Binding a polar, acid-rich face of CopZ with an antibody Fv

A surface of carboxylates, histidines and asparagines is awkward to bind, because water already satisfies those groups and a binder has to compensate for any it displaces. That was the problem at this site on the Streptococcus copper chaperone CopZ. All structures and binding effects below were computed, and none should be taken as an experimental result.

Target sequence: MKQTLKLKNLSCQNCVKHVTNHLLDLDGVEEVKIQLEEQLAEVATSVAYDLERYQEVLEDTIYEVEELV

Starting Fv: VH: EVQLVQSGAEVKKPGESLKISCKGSGYVFTHYYIGWVRQMPGKGLEWMGLIDADNGGTEYSPSFQGQVTISADKSITTAYLQWSSLKASDTAMYYCAKTTKSRSRIMSSWGQGTLVTVSS VL: DIVMTQTPLSSPVTLGQPASISCRSSQSLLDSRDTYLVSWLQQRPGQPPRLLIYEAEYRASGVPDRFSGSGAGTDFTLKISRVEAEDVGVYYCMQNFQLPFTFGGGTKVEIK

Predicted starting complex, target first:
């Protein structure tokens, strides 16, 4: 299945790699596609996560998950 | 806010048992490990082990395997470090730390420490 | 076990001047996603450790931008661009690459 995240504070391609690596740490997440200009992440996952879980995986970073779209 | 609140200082004699606690709040306790770190007086930091706060699975540093027991009670969001028979060499400051379950296993938040003094 | 060798043991610094702390690991700390699994901790006098830097280069939340981490392979550096009085304490590197996690011996930063 796919979940779409609205992100905040992404500014460069190194930020994209950093966010991608953290999202891939969630069990069942297989692929992450980031649209930097739109501040969106498309997450291909076998496990659906709620907003709080996505926020936790980025909690040590400057990046934020605003909502599940 | 994330908080790890440890039990108060202990003064013990060799041979006595002891169980110290680390209560987590402000986050989902079962989503993280709790790590334990020893700091002997005037010395550096030593990683002792960790526990999965959800399923109770533990990993110990070889230096501490069989010397201490790490446990947790997720119903009260609390981890424990326990000795069956204290030695004078167990005199140290003990810290707990919230550890992410990511491959980076980041020790992101730390308790205030529990001073354990073991003397005859 | 991975050995983390930290230098210097003591770094007396004039206020407003830079400080640089080195840490060397006994093996590469690079994971399968090209991330170096090294953390830097600060321990102010009488306080618990505090996370400053994770994954060799990223500042933890709330850490001032005068702190920076760098490194590759087995060599890692913590820099404080302009030392302030509140930066007095002991700094530790640690590897988060494999169990058991291990720390460097610490570097005491003090104002001279």
């Amino acid at each position: 299945m796919k979940q779409t995240l609205k992100l905040k504070n992404l500014s460069c391609q190194n930020c994209v790699k950093h966010v991608t690596n953290h999202l891939l740490d969630l069990d069942g997440v297989e692929e992450v596609k980031i649209q930097l200009e739109e501040q969106l992440a498309e997450v291909a996952t076998s496990v659906a996560y709620d907003l709080e879980r996505y926020q936790e995986v980025l909690e040590d970073t400057i990046y934020e998950v605003e909502e599940l779209v | 806010e994330v908080q790890l609140v440890q039990s108060g200082a202990e003064v013990k004699k060799p041979g006595e048992s002891l169980k110290i606690s680390c209560k987590g709040s402000g986050y989902v306790f079962t989503h993280y490990y709790i790590g334990w770190v020893r700091q002997m007086p005037g010395k550096g930091l030593e990683w002792m082990g960790l526990i999965d706060a959800d399923n109770g699975g533990t990993e110990y540093s070889p230096s501490f395997q069989g010397q201490v027991t790490i446990s947790a009670d997720k119903s009260i969001t609390t981890a424990y470090l326990q000795w069956s028979s204290l030695k004078a060499s167990d005199t140290a400051m003990y810290y707990c730390a919230k550890t992410t379950k990511s491959r980076s296993r980041i020790m992101s938040s730390w308790g205030q420490g529990t001073l354990v003094t073991v003397s005859s | 076990d991975i050995v983390m060798t930290q230098t210097p043991l003591s770094s007396p610094v004039t206020l407003g001047q830079p400080a640089s702390i080195s840490c060397r690991s006994s093996q590469s700390l690079l994971d399968s996603r090209d991330t170096y699994l090294v953390s830097w901790l600060q321990q102010r006098p009488g306080q618990p450790p505090r996370l400053l830097i994770y994954e060799a280069e990223y500042r933890a939340s709330g850490v001032p931008d005068r702190f920076s981490g760098s490194g590759a392979g087995t060599d890692f550096t913590l820099k404080i661009s302009r030392v302030e009085a509140e930066d007095v304490g002991v700094y530790y590197c640690m590897q988060n690459f494999q169990l058991p996690f291990t720390f460097g011996g610490g570097t005491k930063v003090e104002i001279k």

Numbering runs sequentially along each chain and follows no antibody scheme. In the starting model, the heavy chain met target D25, R53, E56 and E59, while the light chain lay along the helix from target H18 to D25 and also reached D60. Each candidate was built on the running best, initially this Fv, and swaps were carried forward only where stated.

1. Heavy-chain V28Q replaced a CDR-H1 valine that grazed target E52 and E56. Its predicted effect on binding, judged against the running best, was about neutral. The glutamine lay against both glutamates and hydrogen-bonded to E52, but a bond at the rim probably gained little over one to water.

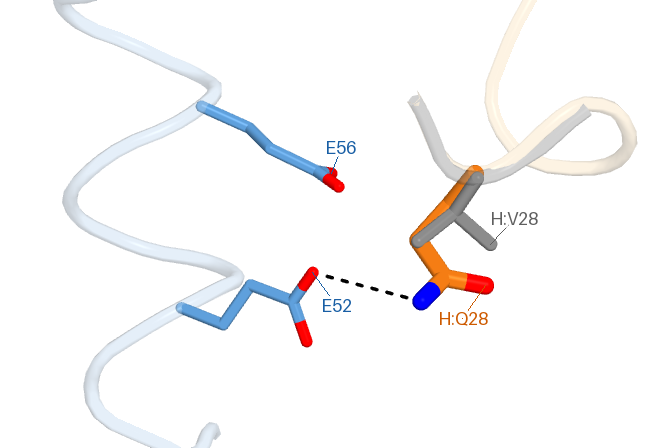
Heavy-chain V28Q beside target E52 and E56, with the old side chain gray, the new one orange and target residues blue. Each close-up shows one of several predicted models, with close polar atoms joined by dashes; the discussion ignores those that don't recur across predictions.

2. This candidate combined heavy-chain Y32H and K98H with light-chain Y58T. The old residues had supplied, respectively, a hydrogen bond to target E59, a salt bridge to E59 and packing against H18. The modelled interaction suffered badly. No reliable pose emerged, so the blame could not be assigned, though a mostly uncharged histidine would be a poor substitute in a salt bridge.

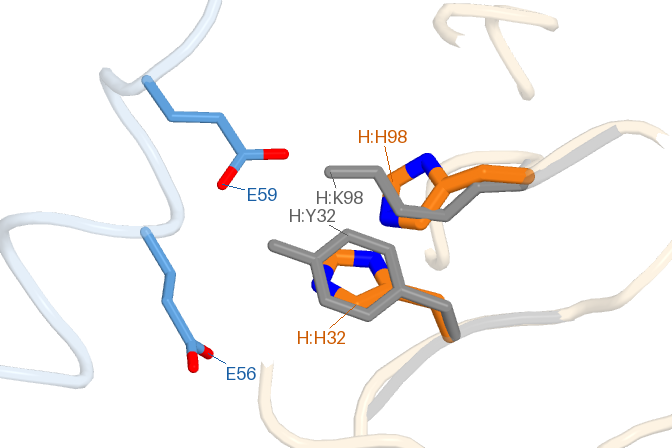
Heavy-chain Y32H and K98H, laid onto the earlier design's pose, near target E56 and E59.

3. Heavy-chain K98Y, I106Q and S108N all fell in CDR-H3. The lysine had paired with target E59, the isoleucine had brushed D60, and the serine had brushed both. Predicted affinity was compromised. The binding geometry was uncertain, leaving the lost positive charge a plausible but unproven cause.

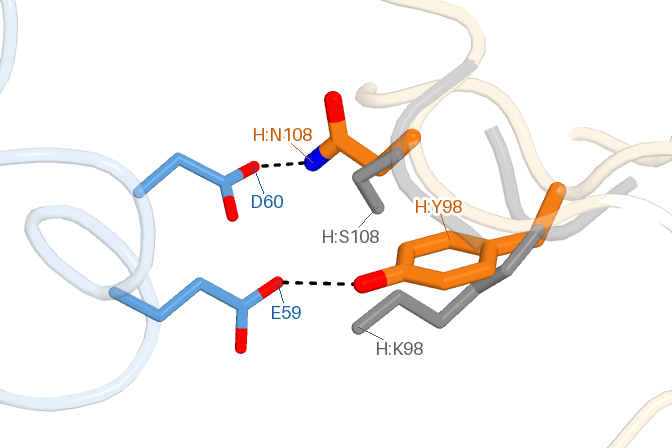
Heavy-chain S108N and K98Y with target E59 and D60.

4. Light-chain R59Q removed a CDR-L2 charge in marginal contact with target D60. The computed association was on par with the running best. The glutamine stayed just as peripheral, suggesting that the arginine had contributed little.

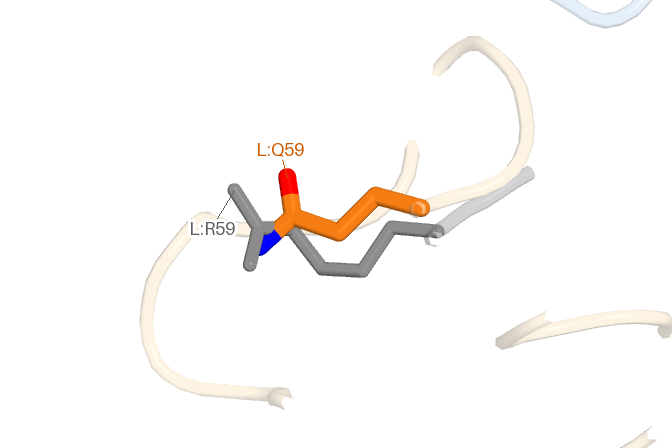
Light-chain R59Q, with no target residue near enough to draw.

5. Heavy-chain H31E and Y32K came with light-chain D34E. The histidine had hydrogen-bonded to target R53 and E56, and the tyrosine to E59, while the aspartate had skimmed K17. Together the swaps impaired predicted binding. The complex could not be placed reliably, so repulsion between the new heavy-chain glutamate and target E56 remained a guess.

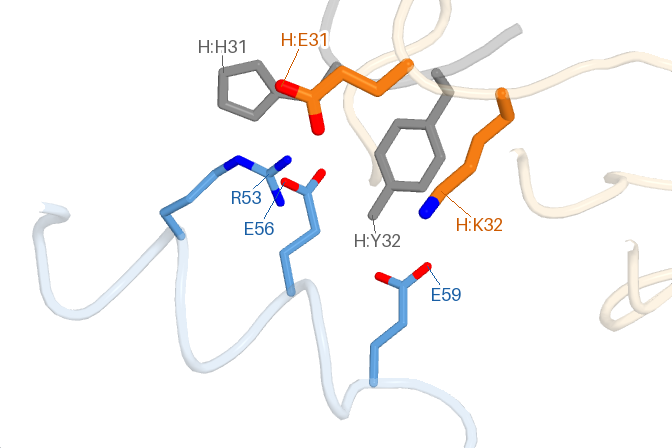
Heavy-chain H31E and Y32K with target R53, E56 and E59.

6. Light-chain Y58F took the hydroxyl off a CDR-L2 ring resting on target H18. The effect on modelled binding was roughly neutral. Phenylalanine packed against target N14 and H18, while light-chain Y54 traded its D60 contacts for a hydrogen bond to H18. The ring alone appeared sufficient.

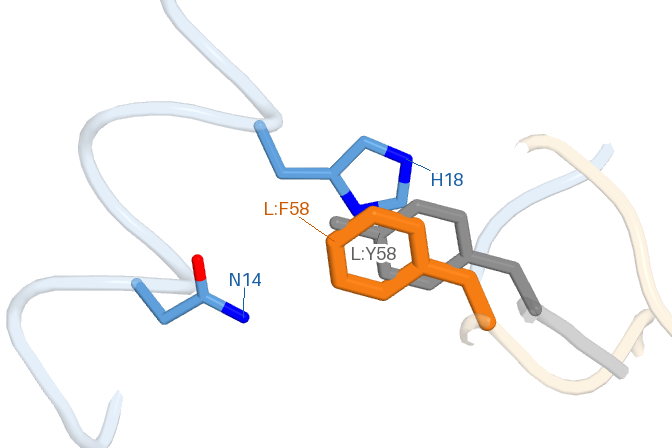
Light-chain Y58F with target N14 and H18.

7. Heavy-chain V28K, Y32F and K98R changed the valine near target E52 and E56, plus both polar partners of E59. The predicted interaction was essentially unaffected. The lysine formed a salt bridge with target E52, the phenylalanine leaned on E56, and the arginine preserved the bridge to E59. Either cation seemed able to serve that bridge, although offsetting effects were possible.

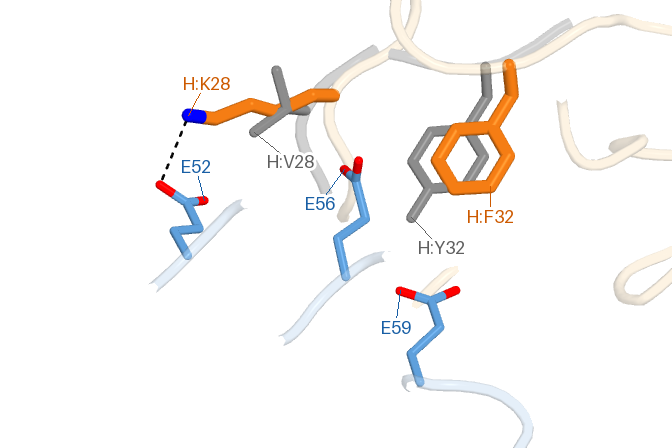
Heavy-chain Y32F and V28K with target E52, E56 and E59.

8. Light-chain S61K replaced a CDR-L2 serine at the fringe of target D60. Predicted affinity improved, and this candidate became the running best. The lysine only brushed target E59, D60 and T61, so direct contacts did not explain the gain. Longer-range attraction to this acidic loop may have.

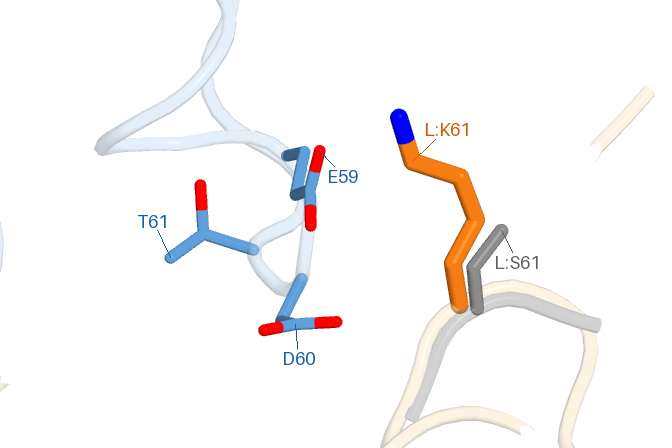
Light-chain S61K with target E59, D60 and T61.

9. Light-chain Y58S put a small polar group in place of the ring against target H18. In the model, association was disfavored relative to the running best. Serine hydrogen-bonded to H18, but light-chain Y54 lost its packing on target H18 and D60. New heavy-chain contacts with D60 did not compensate. Since phenylalanine had been tolerated, the missing ring was the likely cause.

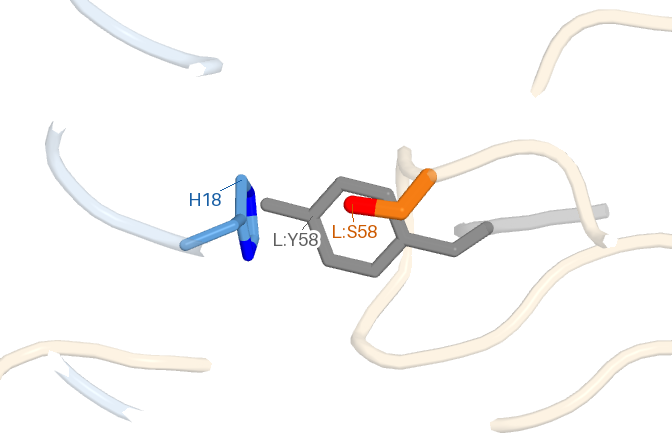
Light-chain Y58S with target H18.

10. Heavy-chain R103Y changed a CDR-H3 arginine that had bridged to target D25 at the start but hardly reached it in the running best. The swap boosted predicted binding and was kept. Tyrosine packed against target N21, H22 and D25, hydrogen-bonding to H22 through its side chain and to D25 through its backbone. Elsewhere, heavy-chain I106 settled on target D60 and light-chain D34 paired with K17, though a few other contacts lapsed. A broad ring with a polar tip probably suited this helix face better than a flexible cation.

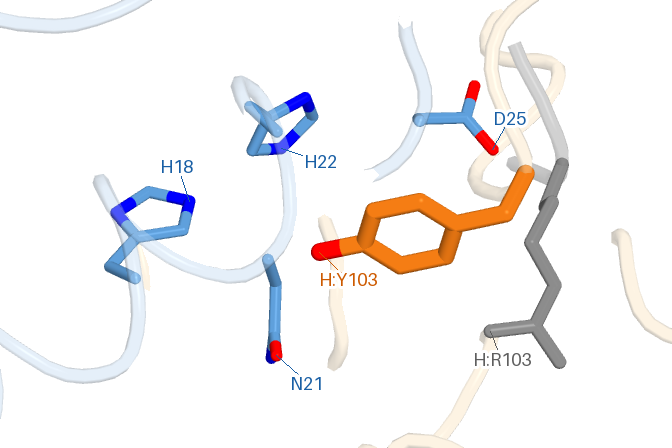
Heavy-chain R103Y with target H18, N21, H22 and D25.

11. Light-chain E55D shortened the CDR-L2 carboxylate that hydrogen-bonded to target H22. The result was a large reduction in computed binding. Aspartate still bonded to H22, while heavy-chain I106 came off target D60 and light-chain Y54 gained a bond to H18. These changes hardly accounted for so large a drop, though reaching H22 with a shorter arm may have strained the fit.

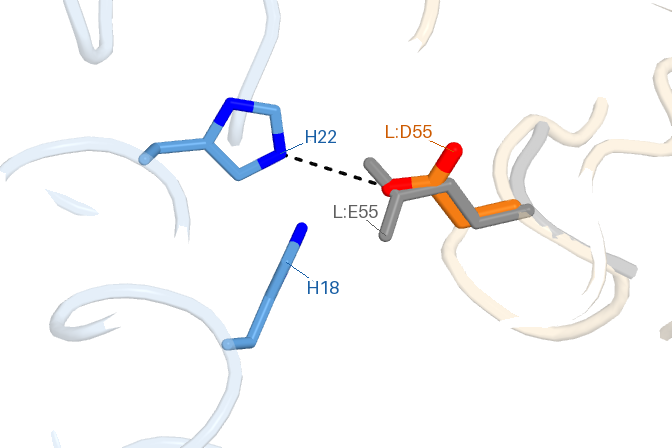
Light-chain E55D with target H18 and H22.

12. Heavy-chain Y103T exchanged the ring covering target N21, H22 and D25 for a small alcohol. The predicted interaction suffered. Threonine bonded only to D25, and the links from light-chain D34 to target K17 and from light-chain E57 to N14 disappeared. A hydroxyl without the ring's reach and surface was apparently not enough.

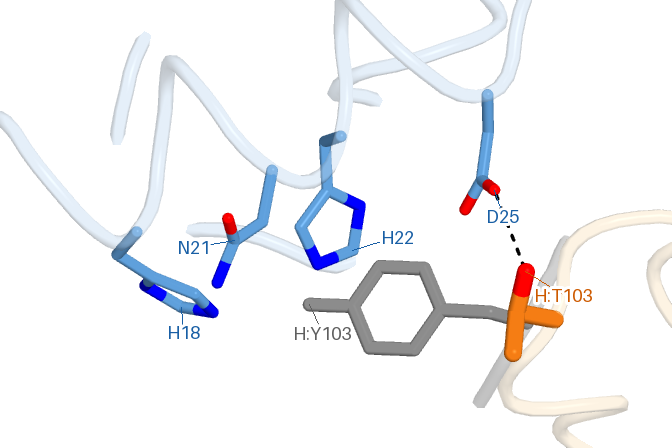
Heavy-chain Y103T with target H18, N21, H22 and D25.

13. Heavy-chain S104K was combined with light-chain Y58I and A60Y. The serine and alanine had lightly touched target H22 and D60, respectively, while the tyrosine had covered N14 and H18 and bonded to N14. Expected affinity was severely compromised. There was no trustworthy pose to inspect, but losing one ring and adding bulk at two small positions could each have contributed.

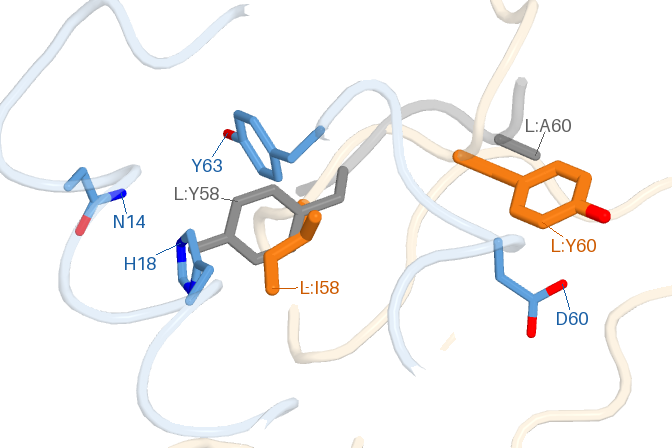
Light-chain Y58I and A60Y with target N14, H18, D60 and Y63.

14. Heavy-chain I106G deleted the CDR-H3 side chain lying against target D60. Modelled association was strongly disfavored relative to the running best. Glycine made no lasting contact, and heavy-chain Y103 lost its hold on target N21 and H22, although heavy-chain K98 and R105 found new polar partners. The isoleucine probably braced the loop as well as touching the target.

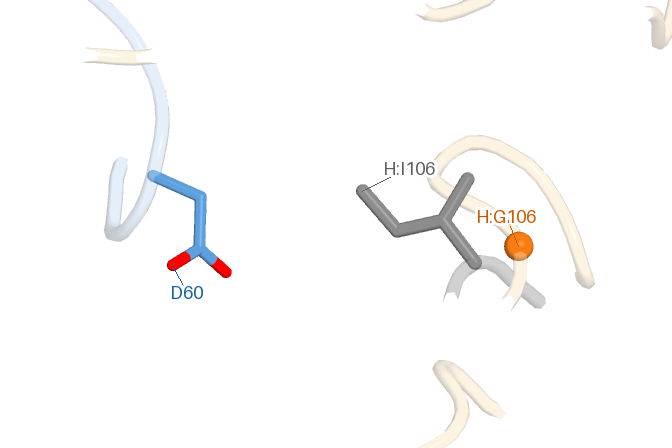
Heavy-chain I106G with target D60.

15. Heavy-chain S108N, this time alone, enlarged a serine that just reached target D60. The swap did not appreciably alter predicted binding. Asparagine hydrogen-bonded to target E59 and D60, perhaps only repaying the cost of desolvating them. This pointed toward the other two swaps as the trouble in candidate 3.

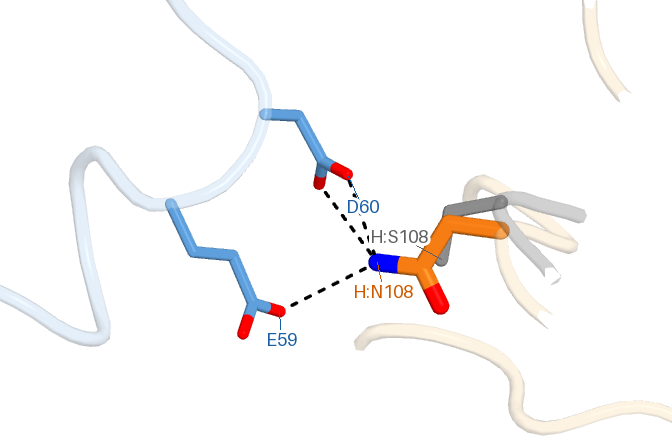
Heavy-chain S108N with target E59 and D60.

16. Heavy-chain Y32F was joined by light-chain R33Y and A60V. The tyrosine had touched target E56 and bonded to E59, the CDR-L1 arginine had made a salt bridge to D25 and a backbone bond to N21, and the alanine had grazed D60. The predicted effect on binding was an improvement, and all three were carried forward. Light-chain Y33 kept the backbone bond, packed against target N21 and D25, and hydrogen-bonded to D25. The phenylalanine stayed on E56, the valine remained peripheral, and light-chain K61 now rested on target T61. The new ring on the helix was an appealing explanation, but no swap was isolated.

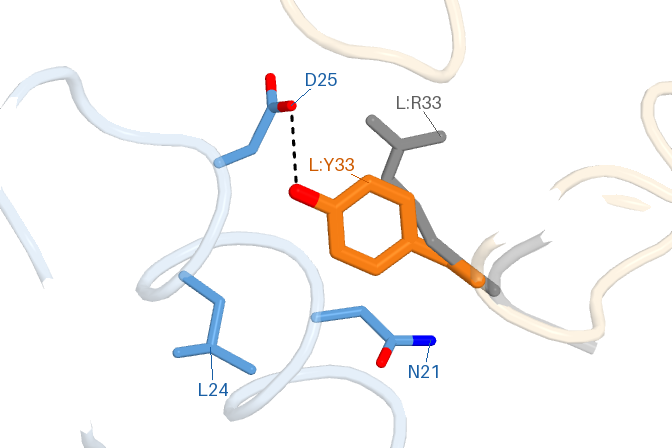
Light-chain R33Y with target N21, L24 and D25.

17. Heavy-chain V28R and H31W came with light-chain E55T. The valine had skimmed target E56, the histidine had packed against R53 and E56 and bonded to E56, and the glutamate had bonded to H22. The computed interaction suffered greatly, and no dependable pose was found. Candidate 11 made the glutamate's loss a suspect, though the bulky tryptophan may also have mattered.

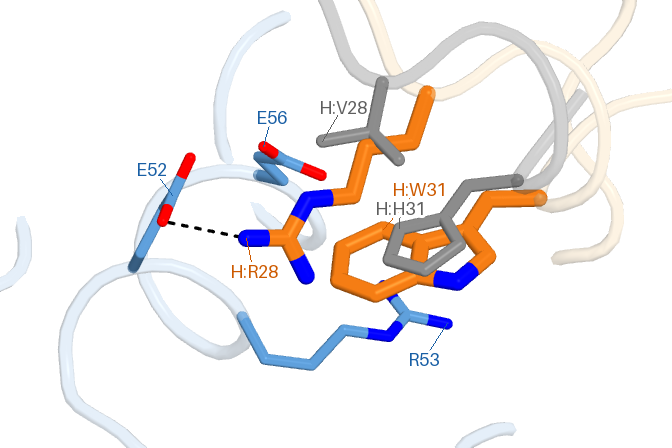
Heavy-chain H31W and V28R with target E52, R53 and E56.

The best design overall was candidate 16, predicted to bind far better than the start. It carried heavy-chain Y32F and R103Y with light-chain R33Y, A60V and S61K.

Final Fv: VH: EVQLVQSGAEVKKPGESLKISCKGSGYVFTHFYIGWVRQMPGKGLEWMGLIDADNGGTEYSPSFQGQVTISADKSITTAYLQWSSLKASDTAMYYCAKTTKSYSRIMSSWGQGTLVTVSS VL: DIVMTQTPLSSPVTLGQPASISCRSSQSLLDSYDTYLVSWLQQRPGQPPRLLIYEAEYRVKGVPDRFSGSGAGTDFTLKISRVEAEDVGVYYCMQNFQLPFTFGGGTKVEIK

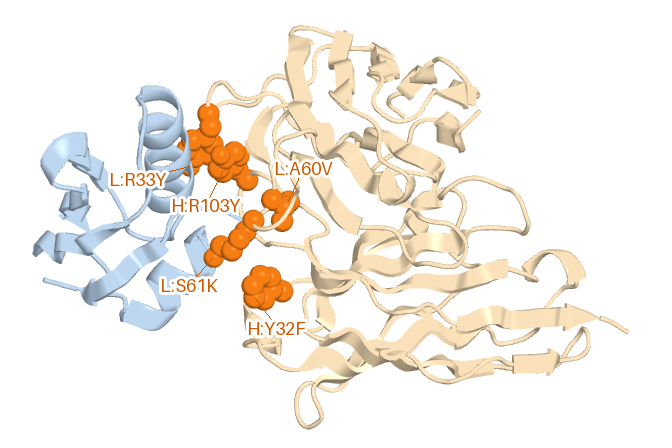
The final complex, with the target pale blue, the binder pale orange and side chains that differ from the start as orange spheres.

Along the target helix from N14 to D25, the predictions favored aromatic rings: tyrosine at heavy-chain 103, tyrosine or phenylalanine at light-chain 58 and, with less direct support, tyrosine at light-chain 33. They also favored a full-length glutamate at light-chain 55 facing target H22, and isoleucine at heavy-chain 106 against D60.

Around target E59 and D60, the preferred designs had lysine at light-chain 61 and kept a cation at heavy-chain 98. They also retained heavy-chain H31 against target R53 and E56, with a ring beside it at heavy-chain 32, although those three heavy-chain positions were only changed in combinations.

The swaps to avoid, by these predictions, were those that shrank the rings on the helix, shortened the glutamate or stripped out the isoleucine. Extra hydrogen bonds from heavy-chain 28 or 108 to the target's acids brought no clear predicted gain.